# A nanobody against a Vibrio anti-anti-sigma factor

The target is an anti-anti-sigma factor from Vibrio, possibly a single domain of the full protein, and the binder is a nanobody of 117 residues.

Target sequence: MDCVLNESLDISTVLESVEVYKSWLEKSESSVVLDASKVQRVDAAGIQALASLMVTAQHNKLSIHLTNPPKVLSEGITILGLQKIFDVID

Starting design: QVQLVESGGGLVQSGDSLRLSCTASGRTLLIDTMGWYRQAPGKRRELVADITLIGSTKYADSVKGRFTISRDNTKDTVYLQMNSLKPEDTAVYYCNAETLTGDAEYWGKGTQVTVSS

A model of the two together, with the target as the first chain:
């Protein structure tokens, strides 16, 4: 299942994003592929919500992958110490 | 450096409802799972319910259908709606929070819930 991330992963979108993420988990049967190519802005709240999606999918035994993370996202993940949660496959 | 403050406990009668709340403050970044544990006299602390940042929930079998956990992420607050309370629900209820990485865990001081027959 291919899922495109919002261009903003920040406090302004986090509530809306959480509902979208929940929907993706409910519809997925075996795998989720997150496409981060549109992401332009991040903050800690947005990255935290995305990390919760990653962890929750793993607990539900879904294969989940983040693809095409731009530098703003990959740097934010590193700054927050969340690299292990985001096992990025290019 | 996270503080958890519970409220809403008290003394009620069998069949009554209570709503607990717990607010996290301080360095709340990276907290993912929040929830409630309870401990009755002479018993081990047990999970009642928890909820993740994106809304995934888990309940103890003994409370399913009677208790509902919910979360307001804009306030870093978790709620436990306890319906159809029974004397066996009598316990100290502790708020708990865990980080995404599992490297830190925080506990509230607890709030007493007493259900008389």
């Amino acid at each position: 299942m291919d899922c495109v991330l919002n261009e903003s992963l920040d406090i302004s979108t986090v509530l809306e994003s959480v509902e979208v993420y929940k929907s993706w988990l409910e519809k997925s049967e075996s795998s989720v592929v997150l496409d981060a190519s549109k992401v332009q802005r991040v903050d800690a709240a947005g990255i935290q919500a995305l990390a919760s999606l990653m962890v929750t999918a793993q607990h539900n035994k879904l294969s989940i992958h983040l693809t095409n993370p731009p530098k703003v996202l990959s740097e934010g993940i590193t700054i927050l110490g969340l690299q292990k949660i985001f096992d990025v496959i290019d | 450096q996270v503080q958890l403050v519970e409220s809403g406990g008290g003394l009620v009668q069998s069949g009554d409802s209570l709503r607990l709340s717990c607010t996290a403050s301080g360095r709340t970044l990276l907290i993912d799972t929040m929830g409630w544990y309870r401990q009755a006299p002479g018993k081990r602390r047990e999970l009642v319910a928890d909820i993740t940042l994106i809304g995934s929930t888990k309940y103890a079998d003994s409370v399913k259908g009677r208790f509902t956990i919910s979360r307001d992420n804009t306030k870093d607050t978790v709620y436990l709606q306890m319906n159809s309370l029974k004397p066996e629900d009598t316990a100290v209820y502790y708020c708990n929070a865990e980080t995404l990485t599992g490297d830190a865990e925080y506990w509230g001081k607890g709030t007493q819930v007493t259900v008389s027959s």

The starting design sits on a largely helical face of the target. From CDR1, Leu29 and Leu30 rest on target Ala44 and Leu82, while the Ile31 backbone and Asp32 hydrogen-bond to target Gln48 and Ser52. From CDR2, Leu53 and Ile54 cover target Val18, Gln48, Ala49, Ser52, Leu53 and Thr56. Leu100 of CDR3 meets target Gln48, Ala51, Ser52 and Leu82, and framework Thr74 touches target Leu15.

All structures, and all verdicts on whether binding rises, falls or holds, come from computation rather than measurement. Numbering runs sequentially along each chain and follows no antibody scheme. Each design is made from and compared with the parent, the best design so far. Edited residues always belong to the binder.

1. Leu29, which rests on target Ala44, is changed to Phe. Predicted binding is about the same, and the starting design remains the parent. The nanobody shifts, bringing the ring against target Leu25 and losing, among other contacts, the hydrogen bond from binder Ile31 to target Gln48. The new packing may merely offset what the shift costs.

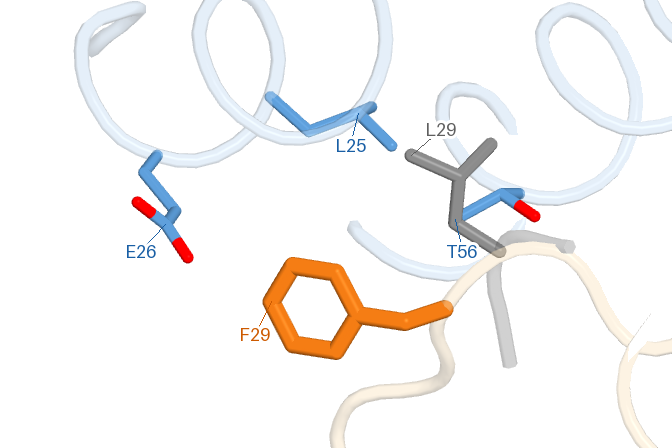
Leu29 to Phe near target Leu25, Glu26 and Thr56, with the old binder laid onto the new pose, the old side chain gray, the new one orange and target residues blue. Throughout, dashed lines are the polar contacts of just the one model drawn; the text follows the consensus of the predictions, so the two can differ.

2. Leu29 to Phe is combined with Leu30 to Gly and Gly55 to Phe. The leucines touch target Ala44 and Leu82 respectively, and Gly55 has no steady contact. This design is predicted to bind more tightly and becomes the parent. Phe29 now lies against target Ala44, Gln48 and Leu80, and Phe55 covers target Val18. The Gly30 backbone takes over the hydrogen bond to target Gln48 from binder Ile31. Glycine may let CDR1 settle differently while the rings bury nonpolar surface, but no single edit can be credited.

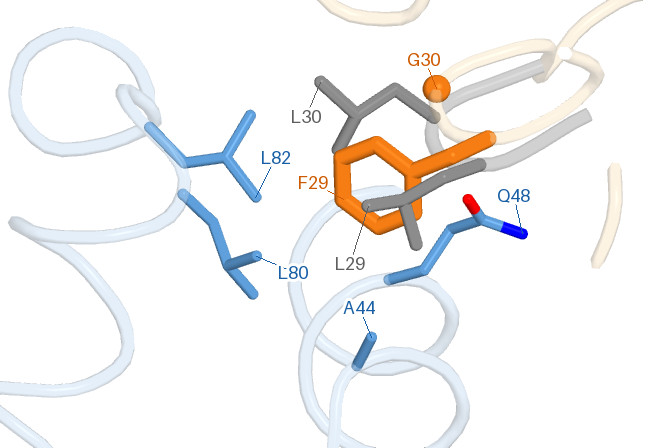
Leu29 to Phe and Leu30 to Gly, with target Ala44, Gln48, Leu80 and Leu82.

3. Ile54 to Leu alters a CDR2 residue nestled among target Val18, Tyr21, Ser52, Leu53 and Thr56. The edit is predicted to impair binding severely and is dropped. No reliable pose emerges, so there are no new contacts to interpret. Since the two side chains are isomers, the site probably distinguishes shape, favoring isoleucine's branch close to the backbone.

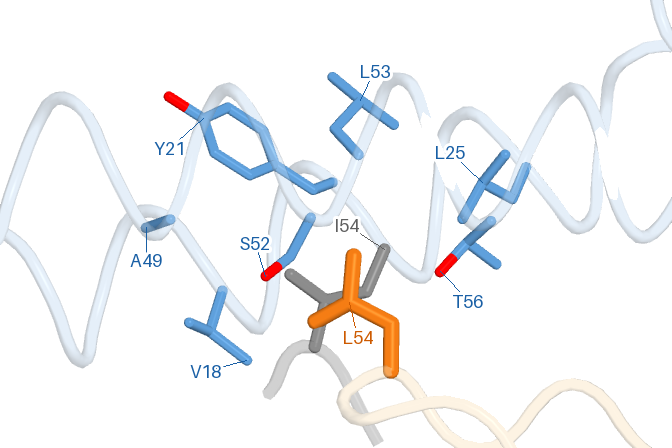
Ile54 to Leu among target Val18, Tyr21, Ser52, Leu53 and Thr56.

4. Ser56 to Trp replaces a small CDR2 residue that only grazes target Thr56. The design scores far above the parent and takes its place. The indole spreads across target Lys22, Leu25, Glu26, Thr56 and Asn60, and binder Leu100 gains contact with target Leu82. A broad ring can cover both leucine and the aliphatic stems of polar residues, so the gain likely comes from burying surface that serine cannot reach.

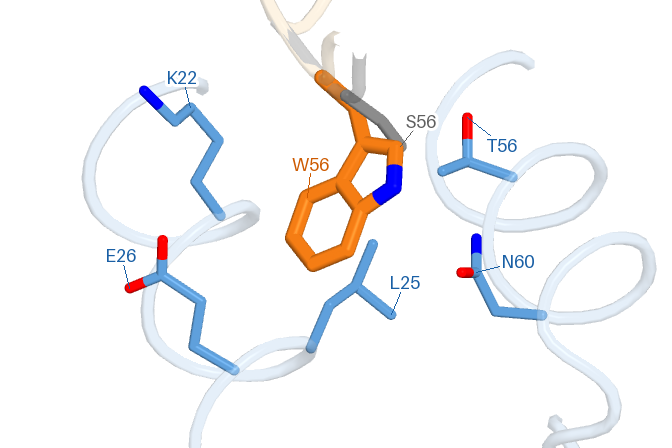
Ser56 to Trp, with target Lys22, Leu25, Glu26, Thr56 and Asn60.

5. The edits are Gly30 to Asp, Leu53 to Ala and Thr101 to Lys. In the parent, Gly30 bonds to target Gln48, Leu53 lies on target Gln48 and Ser52, and Thr101 brushes target Gly81, Leu82 and Ile85. Together they are predicted to weaken binding greatly, and none is kept. Lys101 hydrogen-bonds to the backbone of target Gly81, but Asp30 and Ala53 hardly reach the target, and binder Leu100 leaves target Leu82. One new bond seems a poor exchange for these losses.

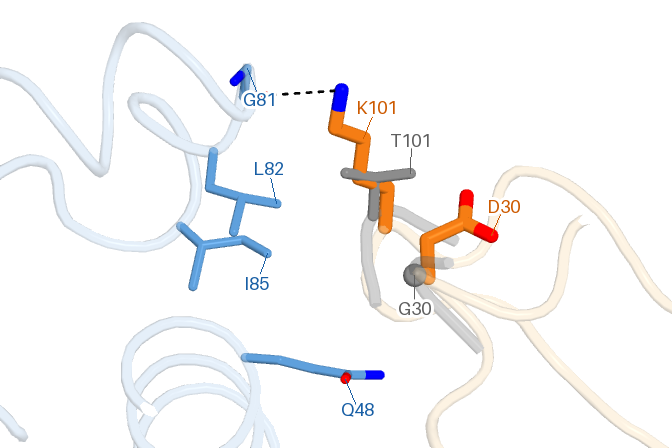
Thr101 to Lys and Gly30 to Asp, with target Gln48, Gly81, Leu82 and Ile85.

6. Phe29 to Tyr, Leu53 to Ile and Phe55 to Leu are made together. The old residues touch, in turn, target Gln48 and Leu80, Gln48 and Ser52, and Val18. Predicted binding is essentially unchanged, and the parent stands. All those contacts survive. Tyr29 adds a hydrogen bond to the backbone of target Leu80, and Ile53 picks up target Ala49 as binder Ile54 loses it. The added bond may do little more than replace one with water.

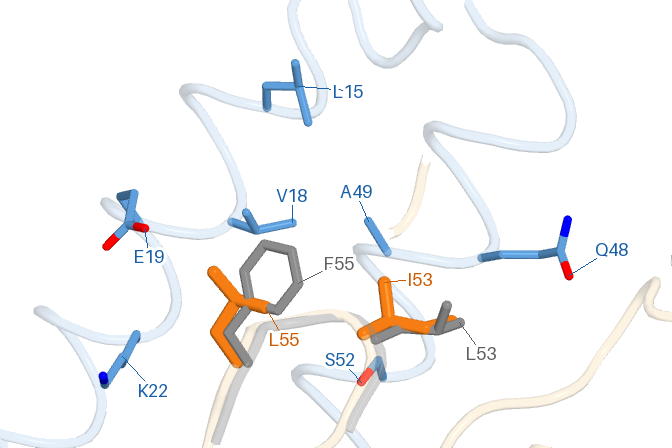
Leu53 to Ile and Phe55 to Leu, with target Val18, Gln48, Ala49 and Ser52.

7. Thr52 to Tyr, Ile54 to Tyr and Leu100 to His bring in aromatic rings. Binder Thr52 skims target Ser52 and Thr56, Ile54 fills its pocket beside target Tyr21, and Leu100 touches target Gln48, Ala51, Ser52 and Leu82. The design scores far below the parent and is discarded. It cannot be placed on the target with confidence. Crowding is a plausible cause, though the responsible edit is unknown.

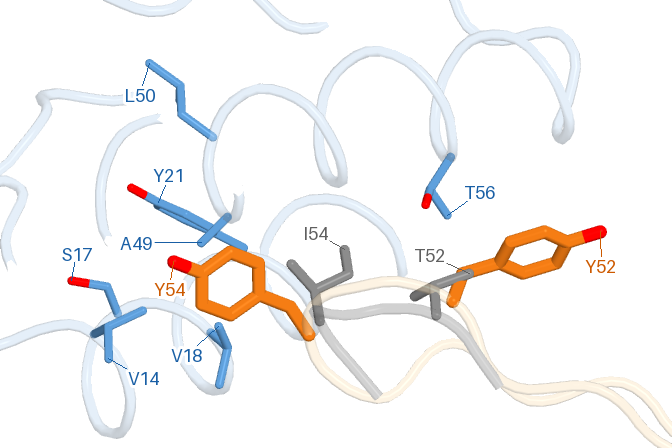
Ile54 to Tyr and Thr52 to Tyr, laid onto the parent's pose near target Val18, Tyr21, Ala49 and Thr56.

8. This design has Ile31 to Leu, Asp32 to Asn and Leu53 to Tyr. Ile31 grazes target Gln48, Asp32 bonds to target Ser52, and Leu53 rests on both. It scores about level with the parent, which is retained. Asn32 preserves the bond, suggesting that a negative charge is unnecessary there. Tyr53 covers target Gln48 and Ala49, and the backbone bond to target Gln48 passes from binder Gly30 to Leu31. Gains and losses appear to balance.

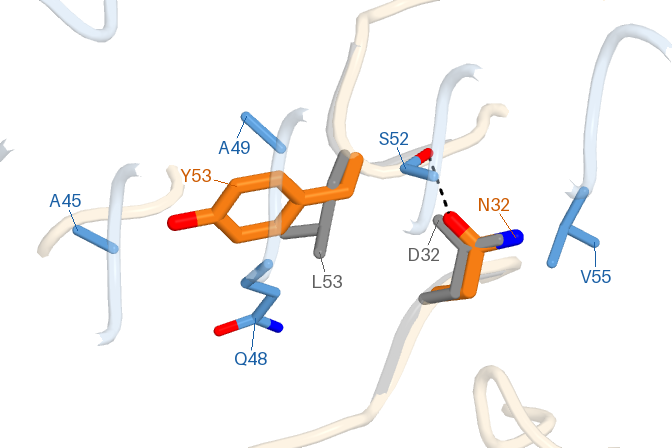
Leu53 to Tyr and Asp32 to Asn, with target Gln48, Ala49 and Ser52.

9. Leu100 to Ser changes the CDR3 residue lying against target Gln48, Ala51, Ser52 and Leu82. The design is predicted to bind much more weakly, so leucine stays. Serine only brushes target Val55, Leu82 and Ile85. Despite new contacts from binder Ile54 and Thr101, the interface loses the Gly30 bond and the contact of Trp56 with target Asn60. A small polar group probably leaves this largely nonpolar patch unfilled.

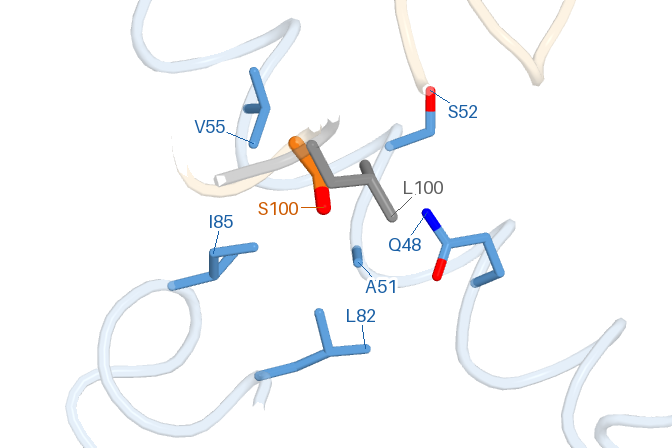
Leu100 to Ser, with target Gln48, Ala51, Ser52, Val55, Leu82 and Ile85.

10. Binder Thr52, in light contact with target Ser52 and Thr56, is changed to Pro. The edit is predicted to weaken binding sharply and is not kept. No dependable pose is found, and threonine's slight contacts do not explain so large a loss. It may instead support the CDR2 conformation that presents binder Ile54 and Trp56.

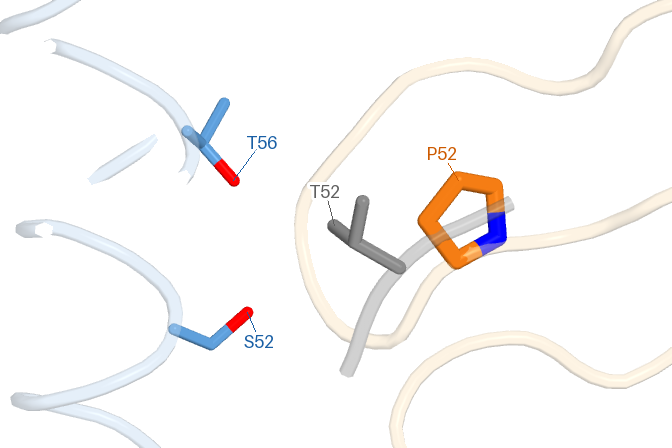
Thr52 to Pro, with target Ser52 and Thr56.

11. Phe55, which covers target Val18, is changed to Leu on its own. Binding is predicted to hold about steady, and the parent is unchanged. Leucine covers the same valine, although binder Ile54 loses target Ala49. A nonpolar side chain apparently suffices here, with no need for a ring.

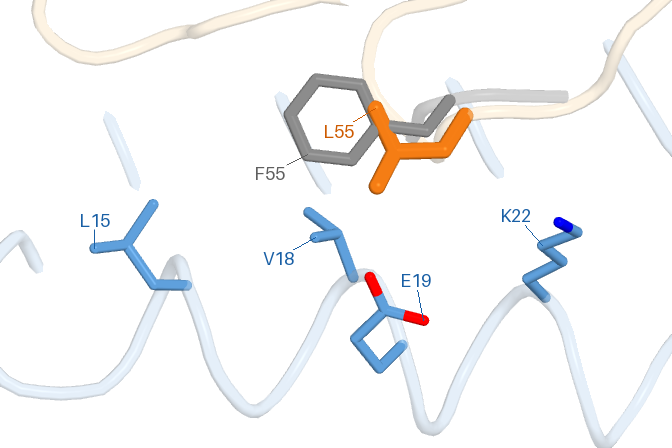
Phe55 to Leu, with target Leu15, Val18, Glu19 and Lys22.

12. Ile54 to Met edits the residue enclosed by target Val18, Tyr21, Ala49, Ser52, Leu53 and Thr56. The design scores well below the parent and is set aside. Methionine keeps most of these neighbors, exchanging target Ala49 for Lys22, while binder Trp56 loses target Lys22 and the CDR1 contacts rearrange. The contacts alone hardly account for the drop. A flexible, unbranched chain may fit less snugly and cost more to immobilize.

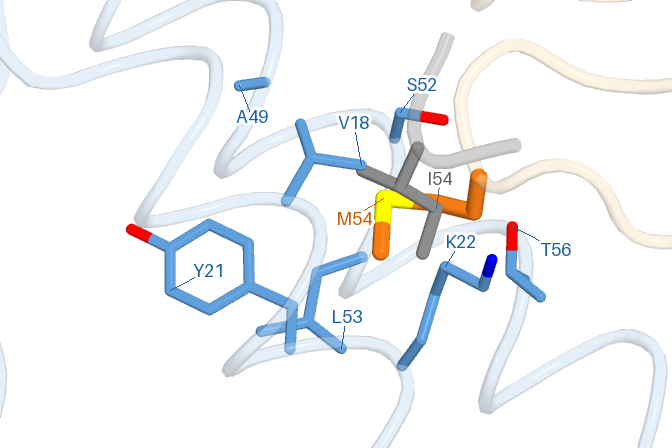
Ile54 to Met among target Val18, Tyr21, Lys22, Ala49, Ser52, Leu53 and Thr56.

13. Phe29 to Lys, Thr52 to Asp and Leu53 to Trp are combined. Phe29 lies on target Gln48 and Leu80, Thr52 skims target Ser52 and Thr56, and Leu53 touches target Gln48 and Ser52. The combination is predicted to impair binding greatly and is rejected. Asp52 hydrogen-bonds to target Thr56 and Trp53 adds target Ala49, but Lys29 scarcely reaches target Leu80. Lost ring packing or a disturbed CDR2 could each be responsible.

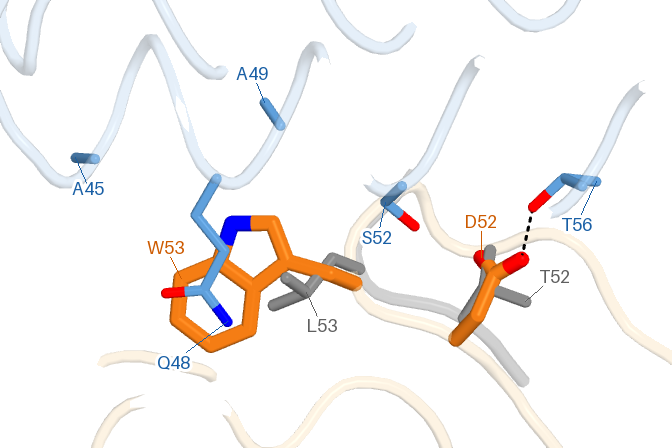
Leu53 to Trp and Thr52 to Asp, with target Gln48, Ala49, Ser52 and Thr56.

14. The edits are Phe29 to Leu, Leu53 to Tyr and Ile54 to Leu. Phe29 and Leu53 both touch target Gln48, while Ile54 occupies the pocket between target Val18 and Thr56. Predicted binding is far weaker, and the parent stays. Leu29 retains only target Leu80, Tyr53 covers target Gln48 and Ala49, and Leu54 loses target Thr56. Leu54 is the likeliest cause, since it scores poorly by itself in design 3.

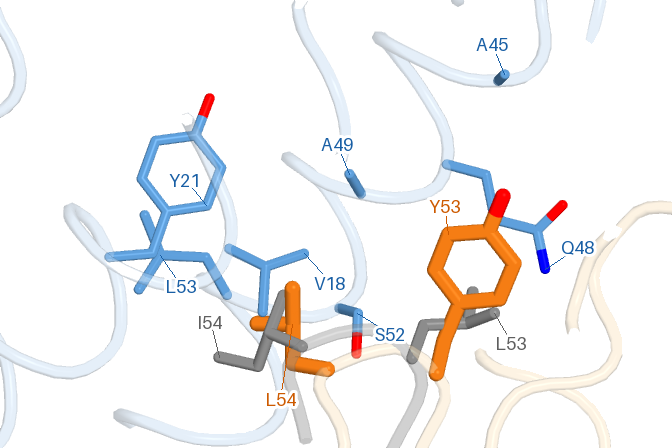
Ile54 to Leu and Leu53 to Tyr, with target Val18, Tyr21, Gln48, Ala49, Ser52 and Leu53.

15. Phe29 to Leu accompanies Asp32 to Glu and Leu100 to Asp. Phe29 rests on target Gln48 and Leu80, Asp32 bonds to target Ser52, and Leu100 covers the patch around target Ala51 and Leu82. The design falls far below the parent in predicted binding and is dropped. Glu32 keeps the bond, but Leu29 makes only glancing contacts and Asp100 packs against target Ile85 alone. A carboxylate probably suits this nonpolar area poorly, in line with the serine result, though the edits are not separated.

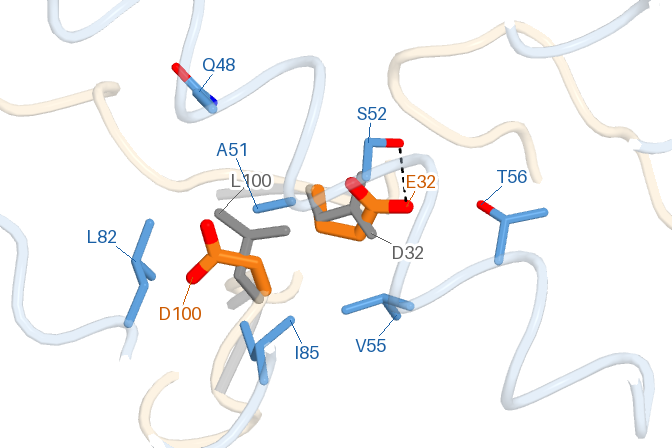
Leu100 to Asp and Asp32 to Glu, with target Ala51, Ser52, Leu82 and Ile85.

16. Gly30 to Asn, Asp32 to Tyr and Thr52 to Ile are made together. Gly30 and Asp32 hydrogen-bond to target Gln48 and Ser52 respectively, and Thr52 lightly touches target Ser52 and Thr56. The design is predicted to bind far more weakly and is not carried forward. Its pose is too uncertain to read. Larger side chains may disrupt the two bonds or the shape of CDR2.

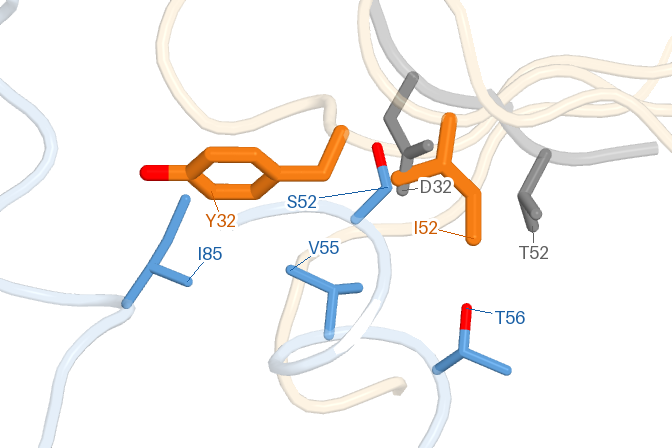
Thr52 to Ile and Asp32 to Tyr, with target Ser52, Val55, Thr56 and Ile85.

The best design overall is design 4, which carries Leu29 to Phe, Leu30 to Gly, Gly55 to Phe and Ser56 to Trp. It is predicted to bind far more tightly than the starting design, with a confidently modelled interface.

Final design: QVQLVESGGGLVQSGDSLRLSCTASGRTFGIDTMGWYRQAPGKRRELVADITLIFWTKYADSVKGRFTISRDNTKDTVYLQMNSLKPEDTAVYYCNAETLTGDAEYWGKGTQVTVSS

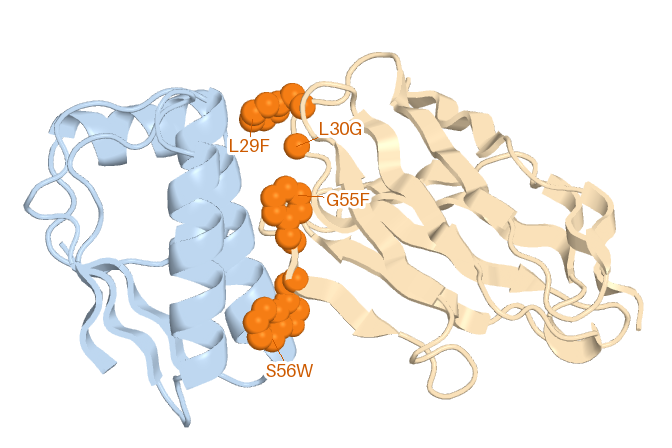
The final complex, with the target pale blue, the binder pale orange and the side chains that differ from the start as orange spheres.

The predictions favor a binder that covers this helical face with well-fitted nonpolar side chains. Three binder positions stand out: Ile54 in the pocket around target Val18, Tyr21 and Leu53, Trp56 across the surface from target Lys22 and Leu25 to Asn60, and Leu100 against target Ala51 and Leu82. Around them, the favored pattern is Phe or Tyr at binder position 29, a CDR1 backbone bond to target Gln48 (here from Gly30), and Asp or Asn at binder position 32 to bond with target Ser52. Binder position 53 appears to accept Leu, Ile or Tyr, and position 55 Phe or Leu.

The predictions argue against replacing binder Ile54, even with Leu or Met, and against small polar or charged residues at binder position 100. Binder Thr52 is also best left alone, since every design that changes it scores far lower, although only proline is tested by itself. Extra hydrogen bonds are not predicted to rescue a design that gives up packing.